Student: What is the target?

Tutor: It is a CdiI immunity protein domain-containing protein from Gammaproteobacteria, possibly just one domain of it. The binder is a nanobody, and its site on the target is mostly helical, with some loop residues.

Student: Here is the target sequence: MTEMKLKYPESEVDFDVSPAYFIGGFDVYDREETLEVHLNTFDPNNEDEFKKIFEECFFNTRKIDALTVDHKVELVRVLKSALDKSDYDFNKILLDDHDECFYMPSEWNIVDPRCFFENIYSLINKRWK

And here is the starting nanobody: QVQLVESGGGLVQAGGSLRLSCAASGRTFFGLPMGWFRQAPGKEREFVAVVRNFRGITDYAHSVKGRFTISRDNAKNTVYLQMNSLKPEDTAVYYCAVTAGYGGNYRALYWGQGTQVTVSS

Predicted complex (target, then binder):
Amino acid sequence: MTEMKLKYPESEVDFDVSPAYFIGGFDVYDREETLEVHLNTFDPNNEDEFKKIFEECFFNTRKIDALTVDHKVELVRVLKSALDKSDYDFNKILLDDHDECFYMPSEWNIVDPRCFFENIYSLINKRWK
Amino acid sequence: QVQLVESGGGLVQAGGSLRLSCAASGRTFFGLPMGWFRQAPGKEREFVAVVRNFRGITDYAHSVKGRFTISRDNAKNTVYLQMNSLKPEDTAVYYCAVTAGYGGNYRALYWGQGTQVTVSS
Repeated sequence: MTEMKLKYPESEVDFDVSPAYFIGGFDVYDREETLEVHLNTFDPNNEDEFKKIFEECFFNTRKIDALTVDHKVELVRVLKSALDKSDYDFNKILLDDHDECFYMPSEWNIVDPRCFFENIYSLINKRWK
Repeated sequence: QVQLVESGGGLVQAGGSLRLSCAASGRTFFGLPMGWFRQAPGKEREFVAVVRNFRGITDYAHSVKGRFTISRDNAKNTVYLQMNSLKPEDTAVYYCAVTAGYGGNYRALYWGQGTQVTVSS
């Protein structure tokens, strides 16, 4: 019997994730008149404002509620691994991707992409400890 | 709306020490690195040191490594630069900054007013 890879909750799909997992809730594709209008009222560089929208768009979602302890451990590991690499390109993750239909809110100016993910790492460790 | 106030500059003999402080107030950016730059007369402003909020990771200009130590007190929202074994070439106006960047490519987003450090021979 081979060692089982971690799967998505109630799924046969491997849980192969990257730091991009943490920003899926900010994708405004096909939601420009609803989600984007809302998210554009927040400054992602401001501590209180970002904590509020990350709580809303990540922590308090059905997707995250379905995760087991093992999934949360894996997510922390994945983000830590990327942050430990001095040459990991966090800006690339934040770019619009027309081929995959991924778009960050148009008024967001993330001044330091690496810092943005360092902040996420701090929040997930505080929340999931 | 960020205000950065430096203190601790002055005149010191070569080989001496000084400790600079930078108090930050107003609305601050989430987790952004803070650091120090300096500008000698007739020269461009240059990076000196930075400390990241993330794990307290520090980075230094080659010219000051081993002599200067940056630290951060988040409870006081204050950044410190301990400068030891000072040399006349360390004479400059030292600026506190809120920064962005990584791996020796730091840029300042906001500056303090500067504090003069003069190292006599």

Tutor: We number residues sequentially along each chain, without an antibody scheme. Every structure and effect on binding here comes from computation, not experiment. The reference is the best design so far, initially the starting one.

Student: With F to W at position 54, in CDR2, does the binder hold on as well as before?

Tutor: No, it is predicted to hold on less well. Both rings pack against target L83, E118 and Y121, but binder G101 loses its backbone hydrogen bond to target D112. The larger ring may shift the fit.

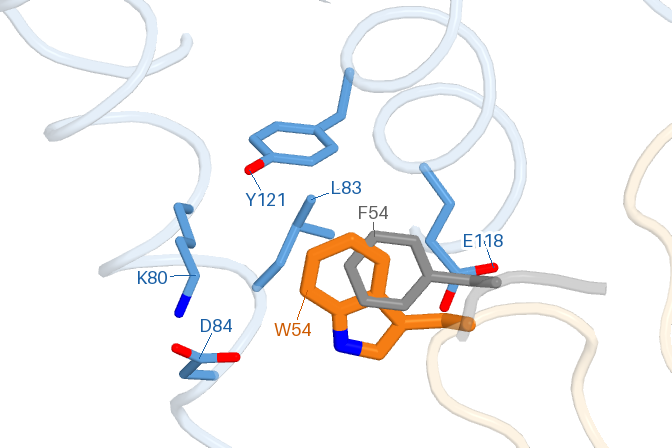
F to W at position 54 near target L83, E118 and Y121, with the old side chain gray, the new one orange and target residues blue. Throughout, dashed lines are the polar contacts of just the one model drawn; the text follows the consensus of the predictions, so the two can differ.

Student: How does G to T at position 101, in CDR3, rank?

Tutor: Below the reference in predicted binding. Threonine keeps the backbone hydrogen bond to target D112 and adds another. However, binder Y102 leaves target S86 and R114, and binder R107 loses its bond to target V111, which may outweigh the gain.

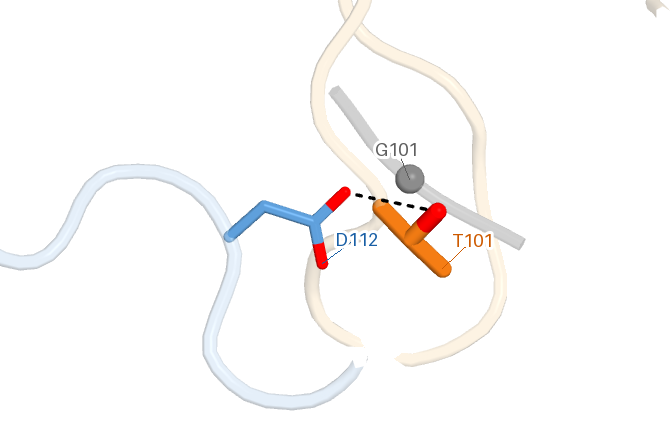
G to T at position 101, beside target D112.

Student: Should I prioritize P to R at position 33, in CDR1?

Tutor: No, predicted binding falls sharply. Proline only grazes target D112, and with arginine no reliable complex emerges. Proline may be shaping the loop.

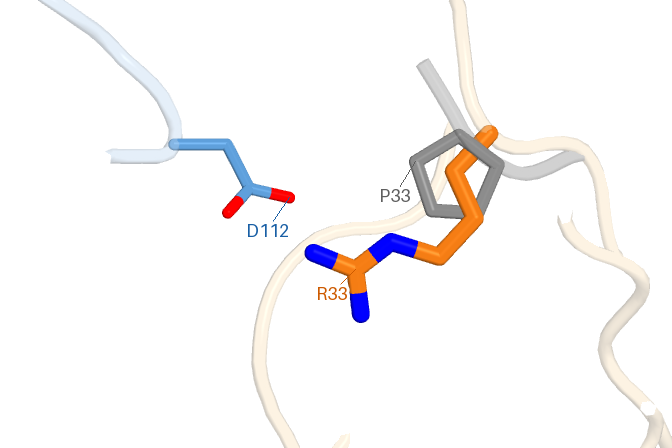
P to R at position 33, overlaid on the reference pose near target D112.

Student: Would binding be better or worse with both F to W at position 30 and L to A at position 32, in CDR1?

Tutor: Better, by prediction, so this becomes the reference. W30 keeps the hydrogen bonds to target N45 and N119 and the packing on E47, F50, N119 and L123, and also reaches K51. A32 largely gives up leucine's contacts with target V111 and C115, while binder F29 now packs on those and D112. This design alone cannot separate the two substitutions.

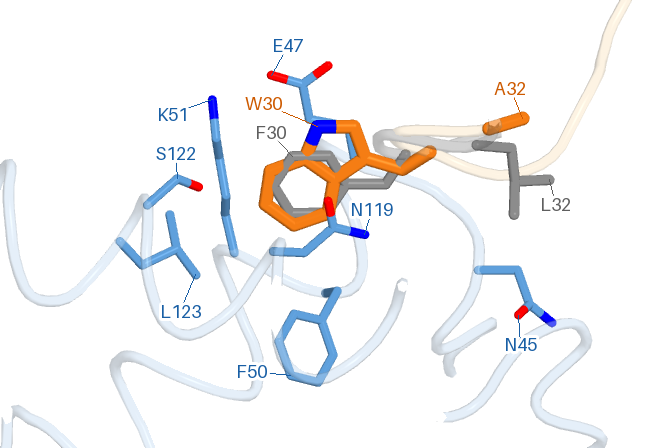
F to W at position 30 and L to A at position 32, with target N45, E47, F50, K51, N119 and L123.

Student: Should we expect improvement from R to N at position 27, in CDR1, together with F to T at position 54?

Tutor: No, expect a steep decline, with no dependable pose. R27 only brushes target N46, whereas F54 covers L83, E118 and Y121. Losing the ring is the likelier cause, though neither substitution is tested alone.

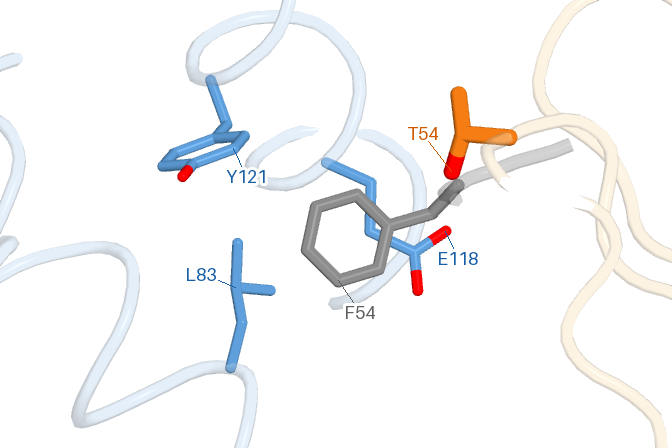
F to T at position 54, overlaid on the reference pose with target L83, E118 and Y121.

Student: Does going back, W to F at position 30, leave the target more firmly bound?

Tutor: No, about as firmly in the model, so W30 stays. Phenylalanine loses target K51 and L123 but keeps both hydrogen bonds. Since either ring serves, the earlier gain probably comes from A32, perhaps by making room for binder F29.

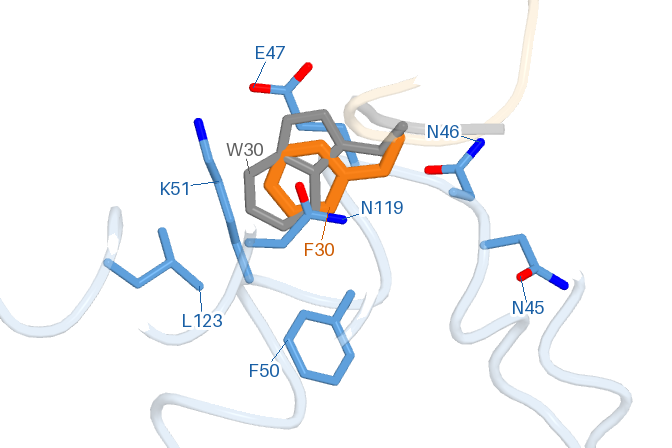
W to F at position 30, with target N45, E47, F50, K51, N119 and L123.

Student: Does the binder hold on as well with G to H at position 31, in CDR1?

Tutor: No, far less well by prediction. Glycine lightly touches target C115 and N119, and histidine yields no trustworthy pose. The ring may not fit.

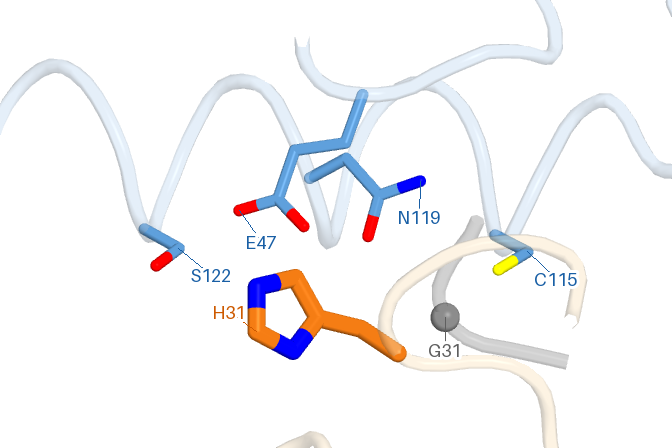
G to H at position 31, near target C115 and N119.

Student: Where does G to K at position 31 rank?

Tutor: Far below the reference in predicted binding. Again the pose is uncertain, so crowding near target C115 and N119 is only a guess.

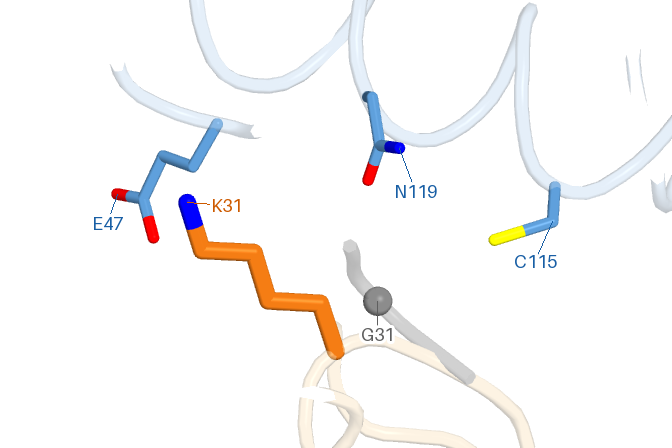
G to K at position 31, overlaid on the reference pose near target E47, C115 and N119.

Student: Should I prioritize R to E at position 55, in CDR2?

Tutor: Yes, predicted binding rises, and this is the new reference. Arginine forms a salt bridge with target D84 but sits near the positive K80. Glutamate pairs with K80 instead, plausibly turning repulsion into attraction. Binder A100 also gains contact with target D112.

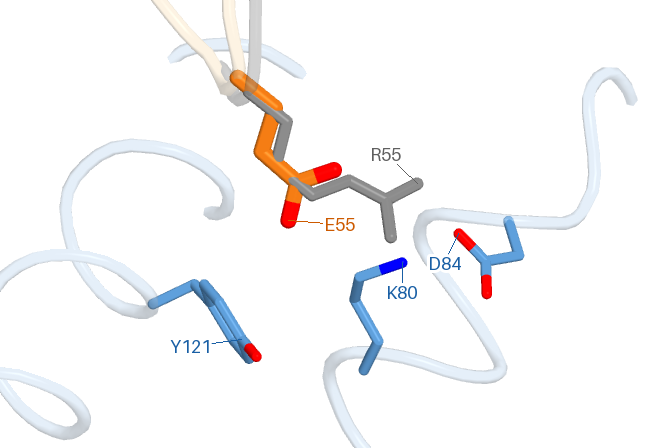
R to E at position 55, with target K80 and D84.

Student: Better or worse after G to R at position 31?

Tutor: Much worse, the model suggests. Arginine skims target E47 and S122 as well as C115 and N119, without gripping any. Binder F29 loses target D112 and C115, and binder W30 loses K51, so the bulk seems to disturb its neighbors.

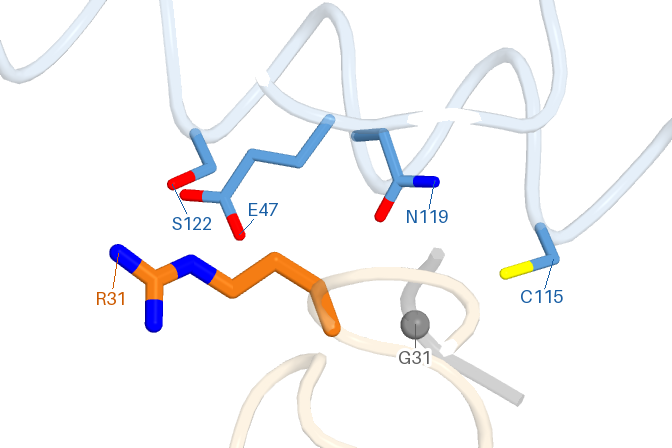
G to R at position 31, with target E47, C115, N119 and S122.

Student: Should we expect improvement from F to L at position 29, in CDR1, combined with G to R at position 31?

Tutor: No, expect a large drop. R31 hydrogen-bonds to target S122, but L29 keeps only N45 and V111, losing D112 and C115. R31 alone already fares poorly, so leucine's own effect is unclear.

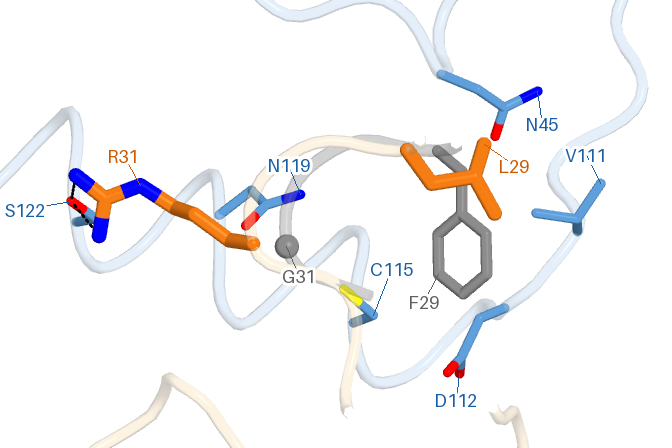
F to L at position 29 and G to R at position 31, with target N45, V111, D112, C115 and S122.

Student: I'm curious whether E to D at position 55 binds the target more firmly.

Tutor: No, it is predicted to bind far less firmly, with no convincing pose. The shorter aspartate may miss target K80, though contacts cannot explain so large a fall.

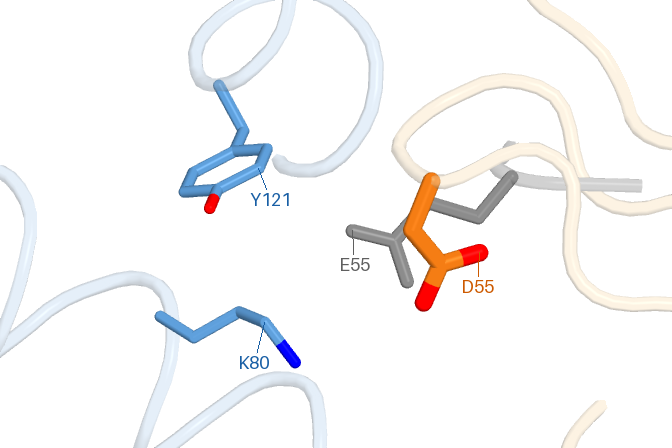
E to D at position 55, with target K80 and Y121.

Student: Does the binder still hold on as well with G to N at position 31?

Tutor: Yes, about as well in the prediction, so G31 stays. Asparagine turns a light touch on target N119 into a hydrogen bond, and binder W30 gains one to target E47, but binder E55 lies near the like-charged target D84. A modest, neutral side chain apparently fits here.

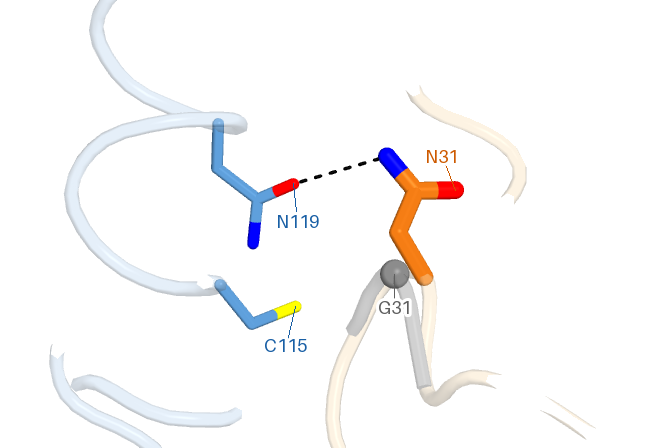
G to N at position 31, with target C115 and N119.

Student: How does W to H at position 30 rank?

Tutor: Far below the reference in computed binding, with no reliable pose. Smaller and more polar, histidine probably cannot replace the hydrophobic packing around target F50 that tryptophan or phenylalanine provides.

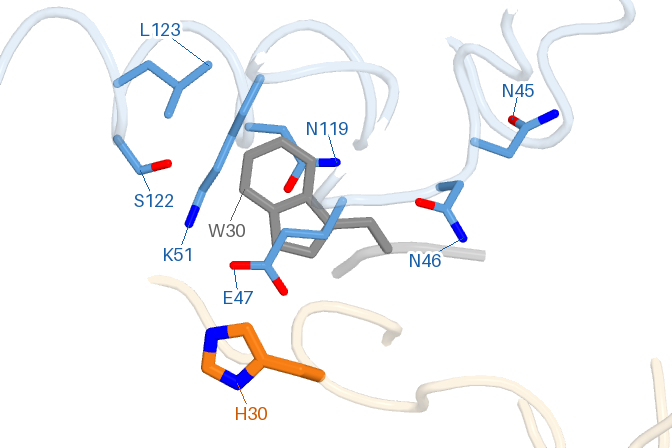
W to H at position 30, overlaid on the reference pose with target N45, E47, K51, N119 and L123.

Student: Should I prioritize G to F at position 101?

Tutor: Yes, predicted binding rises, and it becomes the reference. The backbone bond to target D112 persists, but the ring has no clear contact of its own. Binder R52 regains a salt bridge with D112 and packs on target R114, while binder A100 and Y102 lose contacts. The benefit may be indirect, through loop shape.

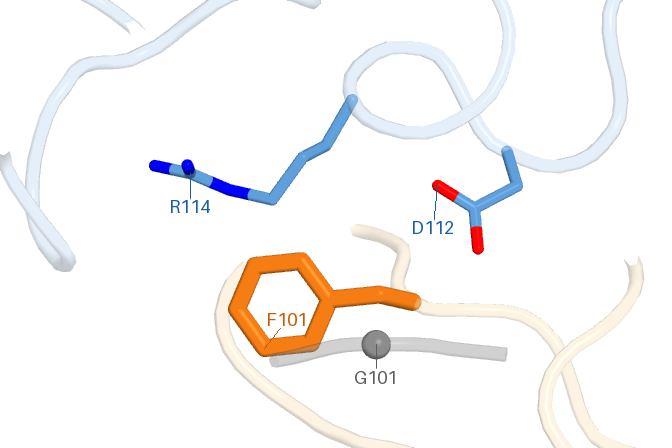
G to F at position 101, with target D112 and R114.

Student: Which design is best overall?

Tutor: That one, carrying W30, A32, E55 and F101. Its modelled interface is confident, and its predicted binding is far better than the start's: QVQLVESGGGLVQAGGSLRLSCAASGRTFWGAPMGWFRQAPGKEREFVAVVRNFEGITDYAHSVKGRFTISRDNAKNTVYLQMNSLKPEDTAVYYCAVTAFYGGNYRALYWGQGTQVTVSS

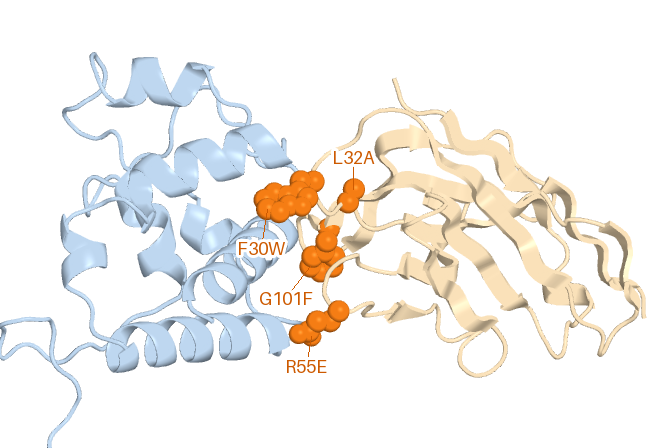
The final complex, with the target pale blue, the binder pale orange and side chains that differ from the start as orange spheres.

Student: So what does this target want from a binder?

Tutor: In CDR1, the predictions favor F29 against target V111 and C115, tryptophan or phenylalanine at 30 against F50 and N119, glycine or asparagine at 31, alanine at 32 and proline at 33. In CDR2, they favor R52 pairing with target D112 and E118, F54 on L83 and Y121, and glutamate at 55 facing K80. In CDR3, they favor phenylalanine at 101, its backbone bonded to target D112.

They argue against histidine at 30, long or bulky side chains at 31, arginine at 33, tryptophan and probably threonine at 54, aspartate at 55 and threonine at 101.